# Reading a nanobody interface on a bacterial methyltransferase

The target is a methyltransferase family protein from Actinomycetes, and the sequence used here may be a single domain of it.

Target sequence: MSTPQTVQHYTARADEYAHHLGSLEATHPADRELIGRWASGVGGRIIDLGCGPGHWAAFLHQQGASVRGIDPVERFIDIAQRAHPEVEYDVGSVMELADGAANGIMAWYSLIHLEPTEMEPALRRCRSALVPGGSLLIGFFDGPAVEAFDHAVTTAHFWPVHELSALLETVGFSILETVQRHDEGSRPHAAIIAALP

Starting nanobody: QVQLQESGGGLVQAGGSLRLSCAASGRIPDNYFVGWFRQAPGTEREFVAAILRSNGNTYYADSVKGRFTISIDKAKNTVYLQMNSLKPEDTAVYYCAALDGSFAYPLADYWGQGTQVTVSS

Co-folded model of the target and the binder:
């Protein structure tokens, strides 16, 4: 969740989607494997950045992780707290992350609505919020070029894995793992695990 | 590419029934919901019902629970909405949608063109 316009669009649709359809059982099993494995390697606090209705943060909590979900959409936080009362959720955005707040940050499709020029500042905030040795997991739409497309809620962007990896390296991350998946009938998927020295 | 085509809308008196169909061309992944949304003039599009392809679990808006039943025929790649005990407030254009459940927030990748349901008092 990134811009005021994106927050406004998701706020208008929050009950439509999140109240009824935000569930872990609908998630891809390869993503559950990746996210769970990443989290098991993080020693300490995890922030689920852009947690939506909260089911990914709840998944991590069930795996034993120390996790907190944040999302700028207040209605999503209300839904998440009611659905998963054992997990901490707060209203917030990437630009509000405190320095040194986490050992791991997961941004699972939560940065896809950023304009391409906004991506580097957002990644620098993630870097500052991570402790030394901290890790970032980012999920996003794969593509052959950085390119806008019409998403159901608002405009989103494809990113080539190599371009987002290069941007992460410019910010100061090392790339530990990349994943690409394009199942028939879905949009192309990618993920990157990156870490600070 | 997936295309969704709704059918079965029409005019019905209050208390009556209709069955909507949503036929998909192309493959819909198992981690997708397929379901129905509706929109009356001057209102926001609202959720009605959905079914998760991977396990067949169903989800309903409170306003239709007990009156509407969603089902799937995976072999025909078709989802049905049986609408019973219809009320004038059910009047709307009904849209079929396929939504990717992989994200923190399910995203509709595919929408049908809509079918009109009108319930007269």
């Amino acid at each position: 969740m990134s811009t005021p316009q994106t927050v406004q669009h998701y706020t208008a649709r929050a009950d439509e989607y999140a109240h009824h359809l935000g569930s872990l059982e609908a998630t891809h099993p390869a993503d559950r494997e990746l996210i769970g494995r990443w989290a098991s390697g993080v020693g300490g606090r995890i922030i689920d950045l852009g947690c939506g209705p909260g089911h990914w943060a709840a998944f991590l909590h069930q795996q034993g992780a120390s996790v907190r979900g944040i999302d700028p959409v207040e209605r999503f936080i209300d839904i998440a707290q009611r659905a998963h009362p054992e997990v901490e959720y707060d209203v917030g955005s990437v630009m509000e992350l405190a320095d040194g707040a986490a050992n791991g940050i997961m941004a699972w499709y939560s940065l896809i609505h950023l304009e391409p020029t906004e991506m580097e500042p957002a990644l620098r905030r993630c870097r500052s919020a991570l402790v030394p040795g901290g890790s970032l997991l980012i999920g996003f739409f794969d593509g052959p070029a950085v390119e806008a497309f019409d998403h159901a809620v608002t405009t989103a962007h494809f990113w080539p894995v190599h371009e987002l990896s290069a941007l992460l390296e410019t910010v100061g991350f090392s790339i530990l793992e990349t994943v690409q998946r394009h199942d028939e009938g879905s949009r192309p998927h990618a993920a990157i695990i990156a870490a600070l020295p | 590419q997936v295309q969704l085509q709704e059918s079965g809308g029409g005019l019905v008196q209050a208390g009556g029934s209709l069955r909507l169909s949503c036929a998909a061309s192309g493959r819909i992944p198992d981690n997708y919901f397929v379901g129905w949304f509706r929109q009356a003039p001057g209102t926001e599009r609202e959720f009605v019902a959905a079914i998760l392809r991977s396990n067949g679990n169903t989800y309903y808006a409170d306003s239709v629970k007990g009156r509407f039943t969603i089902s799937i025929d995976k072999a025909k790649n078709t989802v049905y909405l049986q609408m019973n005990s219809l009320k004038p407030e059910d009047t709307a254009v009904y849209y079929c949608a396929a939504l990717d459940g992989s994200f923190a927030y399910p995203l509709a990748d595919y929408w049908g063109q809509g079918t009109q349901v009108t319930v007269s008092s």

The site spans the target's helical stretch from Tyr10 to Leu21, the residues from Glu25 to Asp31, a region around Trp56 and Trp108, and loops near His151 and Gly185. Numbering runs sequentially along each chain and follows no antibody scheme.

Every structure and outcome here is computed, and none was measured in a laboratory. Each mutant is compared with the parent sequence, meaning the best design at that point. Substitutions are always in the nanobody.

## 1. Gly101→Trp

Problem: What happens when Gly101→Trp is made in CDR3?

Solution: The mutant is predicted to bind worse. Gly101 only grazes target Ser23, Ala26 and Thr27, and with tryptophan the nanobody cannot be placed reliably. The loop may lack room for a large ring or need glycine's flexibility.

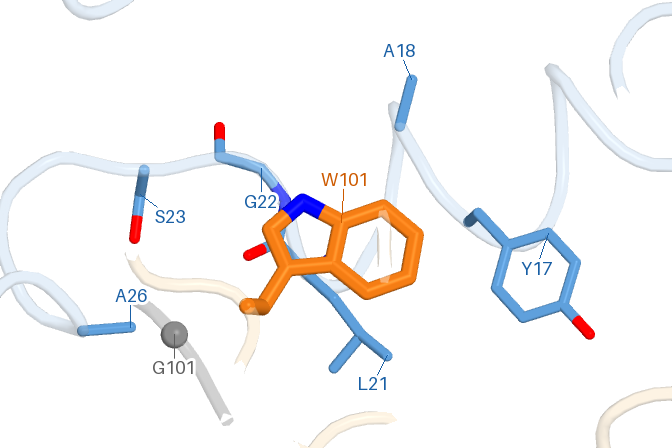
Gly101→Trp near target Ser23 and Ala26, with the old side chain gray, the new one orange and target residues blue. These views use one predicted model apiece and draw its polar contacts as dashes; the text goes by what most predictions agree on, which may be fewer bonds.

## 2. Leu52→Asn and Ala108→Ile

Problem: How does Leu52→Asn in CDR2 fare together with Ala108→Ile in CDR3?

Solution: Predicted affinity decreases. In the parent, Leu52 rests against target Glu25 and Ala26, while Ala108 lies loosely beside target Tyr17 and Ala152. The mutant's binding arrangement is uncertain. Lost nonpolar packing at 52 or crowding at 108 could be responsible.

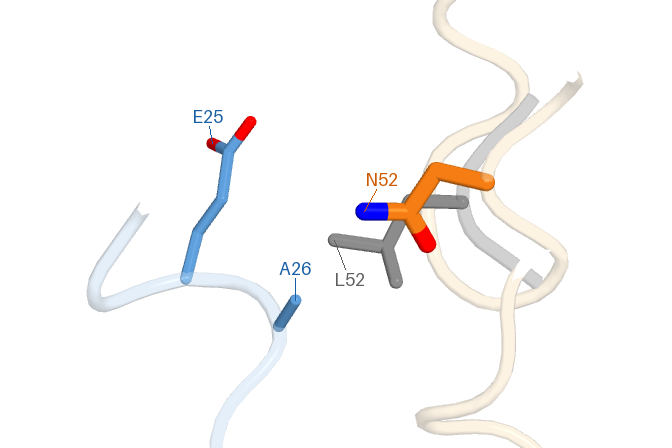
Leu52→Asn beside target Glu25 and Ala26.

## 3. Phe103→Arg

Problem: What does Phe103→Arg do in CDR3?

Solution: This mutant is predicted to bind more tightly and becomes the parent sequence. Like phenylalanine, arginine lies against target Tyr109 and Phe141 and hydrogen-bonds through its backbone to target His55.

Arginine's flat, charged end can pair well with aromatic rings, though these unchanged contacts do not establish the cause. Elsewhere, nanobody Val2, Pro29 and Ser102 gain packing against target Gly185, Ser186 and Thr27, respectively.

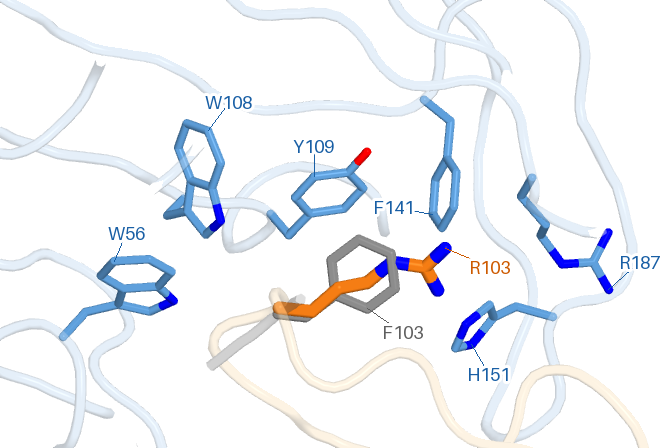
Phe103→Arg among target Tyr109, Phe141 and His151.

## 4. Asn57→His and Tyr105→Val

Problem: What follows from Asn57→His in CDR2 plus Tyr105→Val in CDR3?

Solution: Predicted affinity is essentially unchanged, so the parent stays. His57 keeps the hydrogen bond to target Glu25 and adds packing there. Val105 still touches target Tyr10 and Phe76, but loses tyrosine's contacts with Gly50 and Gly52 and its hydrogen bond to Asp71. Nanobody Asp109 gains a hydrogen bond to target His151, so gains may offset losses.

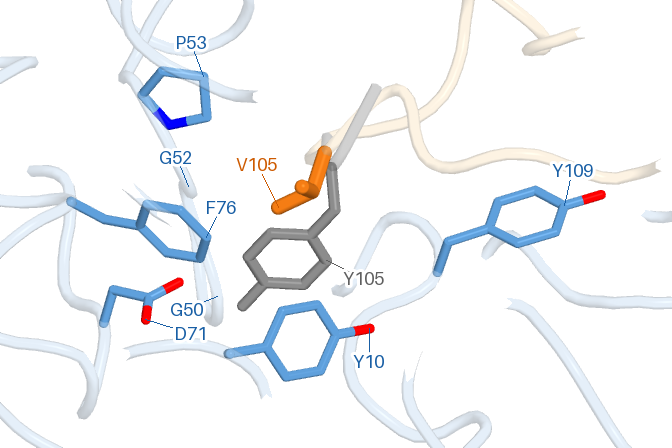
Tyr105→Val near target Tyr10, Asp71 and Phe76.

## 5. Tyr110→Arg

Problem: How does Tyr110→Arg, at the end of CDR3, affect the design?

Solution: The nanobody is predicted to bind more weakly. Tyr110 hydrogen-bonds to the backbone of target Gly185. Arginine gives up that bond and brings a positive charge close to target Arg187, which probably repels it. Nanobody Arg27, Pro29 and Ser102 also each lose a contact.

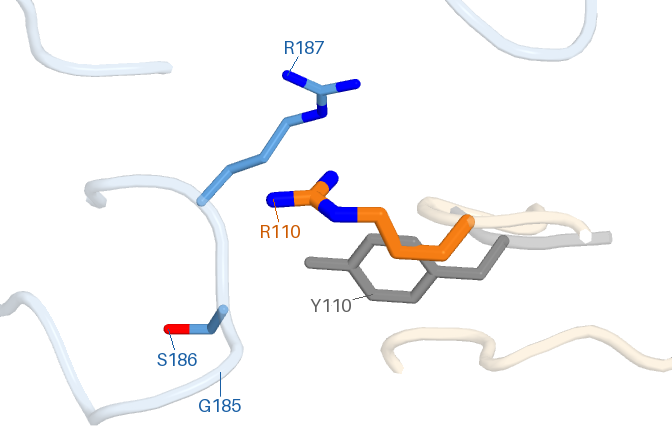
Tyr110→Arg beside target Gly185, Ser186 and Arg187.

## 6. Arg27→Leu

Problem: What is the effect of Arg27→Leu in CDR1?

Solution: The mutant is predicted to bind about as well as the parent, which is kept. Both side chains lean on target Glu184, but arginine's hydrogen bond to its backbone disappears. That bond seems to contribute little.

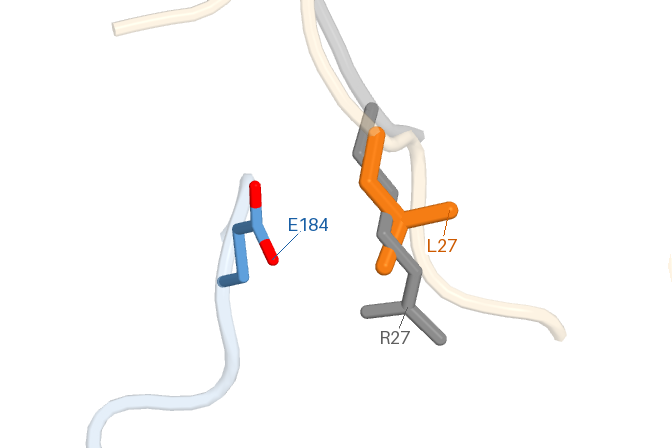
Arg27→Leu next to target Glu184.

## 7. Asn31→Asp and Leu107→Gly

Problem: How do Asn31→Asp in CDR1 and Leu107→Gly in CDR3 perform together?

Solution: Predicted affinity decreases sharply. Asn31 sits against target His28, whereas aspartate only skims that area. Leu107 contacts target Tyr10, Tyr17 and Val153, but glycine, with no side chain, hardly reaches Tyr17. Two parts of the interface loosen at once, and their shares of the loss cannot be separated.

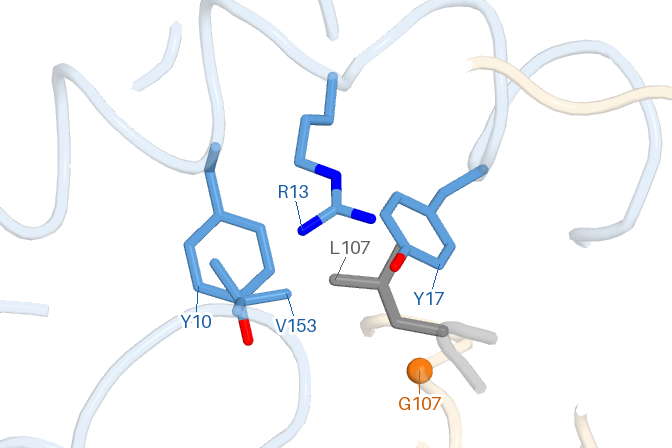
Leu107→Gly near target Tyr10, Tyr17 and Val153.

## 8. Ala104→Ser

Problem: What comes of Ala104→Ser in CDR3?

Solution: Predicted affinity increases, and Ser104 is carried forward. Alanine makes only faint contact with target Gly50 through Pro53, His55, Trp56 and Trp108. Serine adds a hydroxyl and hydrogen-bonds to the backbone of target Trp108.

A small polar group probably suits this spot because it finds a partner while adding little bulk. The gain comes even though nanobody Arg27 loses its bond to target Glu184.

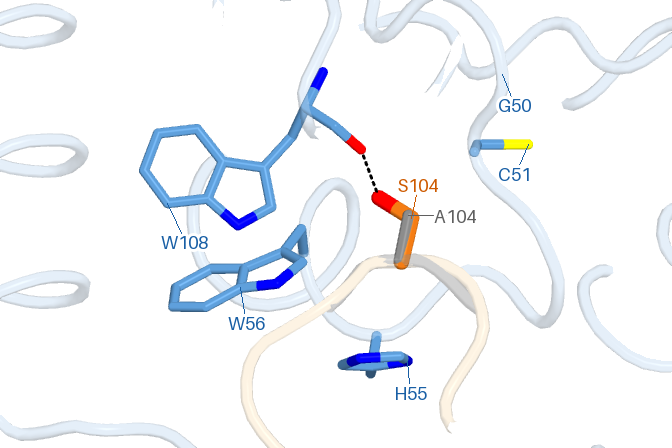
Ala104→Ser among target Gly50, Cys51, His55, Trp56 and Trp108.

## 9. Ser102→Glu

Problem: How does the design respond to Ser102→Glu in CDR3?

Solution: It is predicted to bind far worse. Ser102 nestles against target Thr27 and His28 and hydrogen-bonds to target Asp31. Glutamate keeps the bonds to target His28, Trp56 and Trp108, and even adds another to Trp108.

However, it replaces the Asp31 bond with a close approach of two negative charges, which likely outweighs that addition. Nanobody Asn31 also loses its packing against target His28.

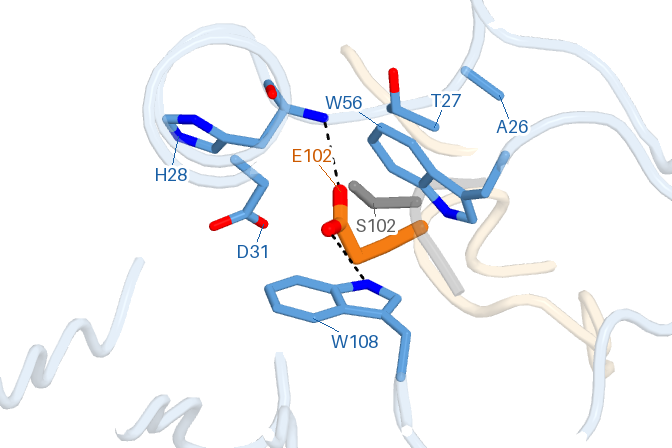
Ser102→Glu near target His28, Asp31, Trp56 and Trp108.

## 10. Phe33→Val and Asp109→Lys

Problem: What results from Phe33→Val in CDR1 with Asp109→Lys in CDR3?

Solution: The pair is predicted to bind much more weakly. In the parent, Phe33 covers target Leu21 and Ala26, and Asp109 lies against target Arg187, hydrogen-bonding to it through the backbone. No dependable structure of the mutant complex emerges. Shrinking the nonpolar contact and putting lysine near arginine are both plausible causes.

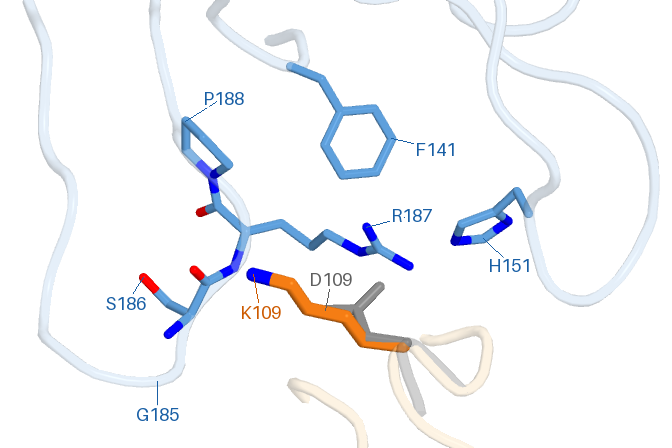
Asp109→Lys near target His151 and Arg187, with the mutant laid onto the earlier design's pose.

## 11. Tyr105→Phe

Problem: What does Tyr105→Phe change in CDR3?

Solution: Predicted affinity decreases. Without the hydroxyl, the hydrogen bond to target Asp71 is gone. The ring keeps target Tyr10 and Phe76 but trades Met1, Gly50 and Gly52 for Tyr17, Ala18 and Pro53.

The valine in mutant 4 also lacked that bond, without a net cost, although His57 accompanied it. The ring's altered position may therefore matter too.

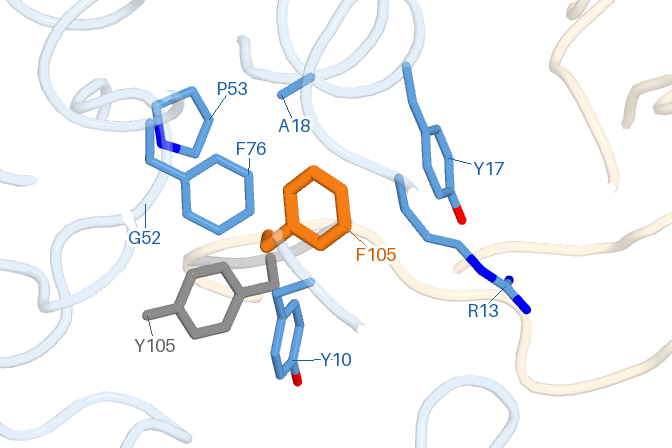
Tyr105→Phe among target Tyr10, Tyr17, Pro53 and Phe76.

## 12. Leu107→Pro

Problem: How does Leu107→Pro fare in CDR3?

Solution: This mutant is predicted to bind worse. Proline retains leucine's contacts with target Tyr17, His151 and Val153 but no longer reaches Tyr10. Its rigid backbone may also shift the loop. Elsewhere, nanobody Ser102 loses packing against target His28, and nanobody Arg45 approaches the similarly charged target Arg13.

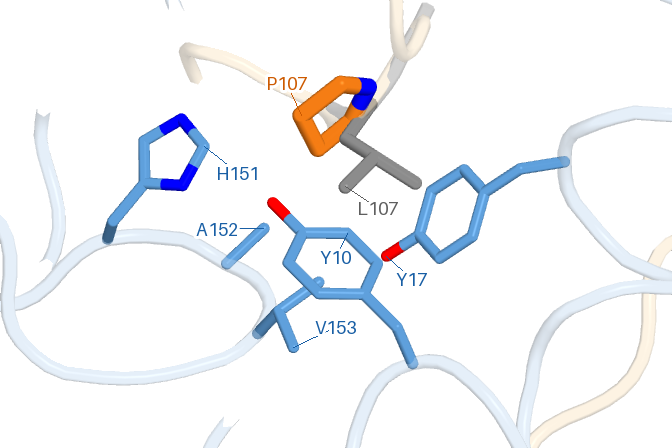
Leu107→Pro near target Tyr10, Tyr17, His151 and Val153.

## 13. Arg103→Val and Leu107→Ile

Problem: What happens when Arg103→Val and Leu107→Ile are combined in CDR3?

Solution: A large decrease in affinity is predicted. Val103 keeps the backbone bond to target His55 and the contact with Tyr109, but loses Phe141. Ile107 preserves leucine's partners and adds target Ala152. The shorter reach at 103 is a reasonable suspect, though isoleucine's different branching cannot be excluded.

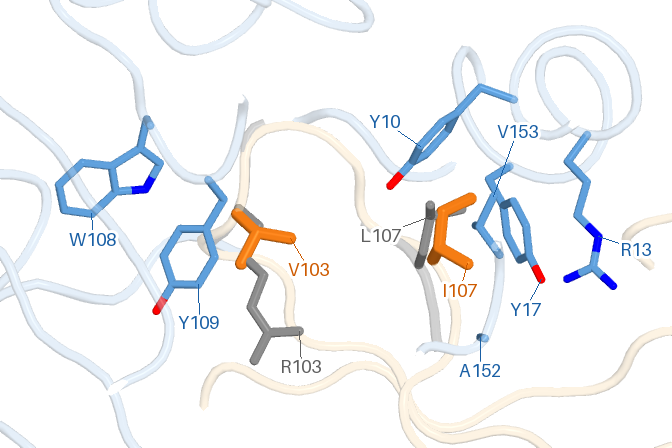
Arg103→Val and Leu107→Ile with target Tyr10, Tyr17, Tyr109 and Val153.

## 14. Ala108→Pro and Tyr110→Trp

Problem: What is the effect of pairing Ala108→Pro with Tyr110→Trp in CDR3?

Solution: The mutant is predicted to bind better, and both substitutions enter the parent sequence. Where alanine only brushed the target, Pro108 forms a backbone hydrogen bond to target His151. Trp110 keeps the bond to target Gly185 and adds packing against Gly185 and Arg187.

In the framework, nanobody Glu44 gains a salt bridge to target Arg13, while Phe47 and Tyr60 gain backbone bonds to target Glu16 and His20. Nanobody Leu99 and Tyr105 each lose a contact. Proline may steady the loop and tryptophan offers a broader face, but neither can be credited alone.

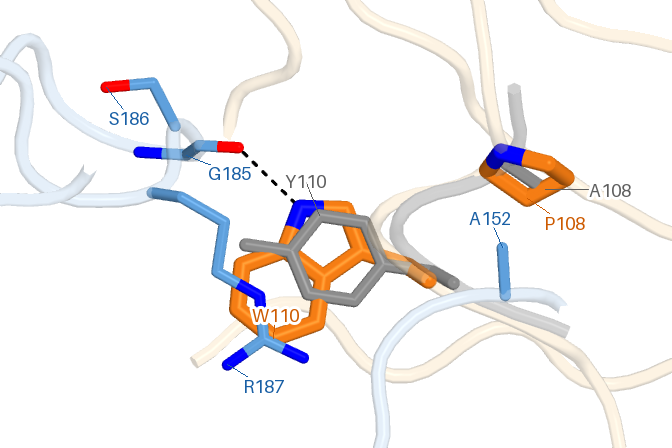
Ala108→Pro and Tyr110→Trp near target Ala152, Gly185 and Arg187.

## 15. Arg53→Trp

Problem: What does Arg53→Trp do in CDR2?

Solution: Predicted affinity holds roughly steady, and the parent is retained. Neither side chain makes lasting contact with the target, which probably explains the indifference. Nanobody Phe47 loses its backbone bond to target Glu16 at no evident cost.

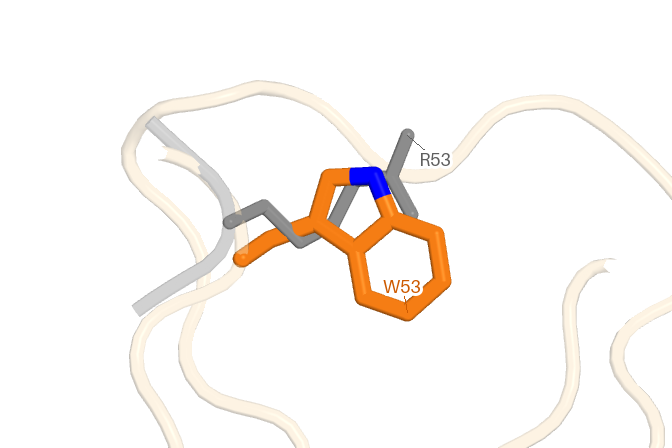
Arg53→Trp, with no target residue close enough to draw.

## 16. Leu107→Asn

Problem: How does Leu107→Asn compare in CDR3?

Solution: It is predicted to bind about equally well, so leucine stays. Asparagine keeps the contacts with target His151 and Ala152, loses Tyr17, and exchanges packing against Tyr10 for a hydrogen bond to it. A polar side chain of similar size can apparently serve here.

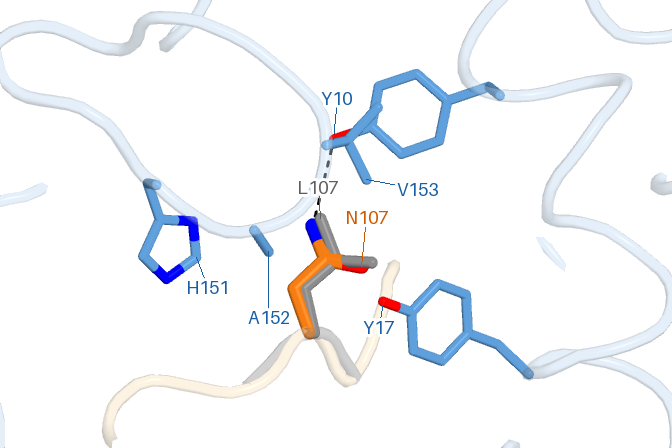
Leu107→Asn among target Tyr10, Tyr17, His151 and Ala152.

## What the target wants from a binder

The best design is mutant 14, which carries Phe103→Arg, Ala104→Ser, Ala108→Pro and Tyr110→Trp. It is predicted to bind far better than the starting nanobody, and its interface is modelled with confidence.

Final nanobody: QVQLQESGGGLVQAGGSLRLSCAASGRIPDNYFVGWFRQAPGTEREFVAAILRSNGNTYYADSVKGRFTISIDKAKNTVYLQMNSLKPEDTAVYYCAALDGSRSYPLPDWWGQGTQVTVSS

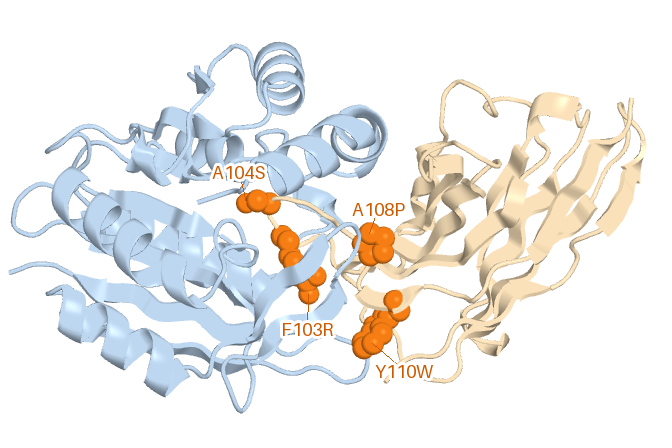
The whole final complex, with the target pale blue, the nanobody pale orange and side chains that differ from the start as orange spheres.

The predictions favor an interface centered on CDR3. They prefer serine at 102, facing target Asp31, and at 104, facing the backbone of target Trp108. At 103 they favor arginine, long enough to span target Tyr109 and Phe141, and at 105 tyrosine over phenylalanine. Position 107 accepts leucine or asparagine, both reaching target Tyr10. Pro108 and Trp110 are favored as a pair beside target His151 and the Gly185 loop.

Nanobody Phe33, Phe47 and Leu52 supply nonpolar packing around target Leu21 and Ala26, and Asn57 and Tyr59 hydrogen-bond to target Glu25. Positions 27 and 53 tolerate the substitutions tried.

The predictions disfavor tryptophan at 101, proline at 107, negative charge near target Asp31 and positive charge at 110 near target Arg187. More tentatively, since these changes came in pairs, they argue against shrinking residues 33, 103 or 107 and against lysine at 109.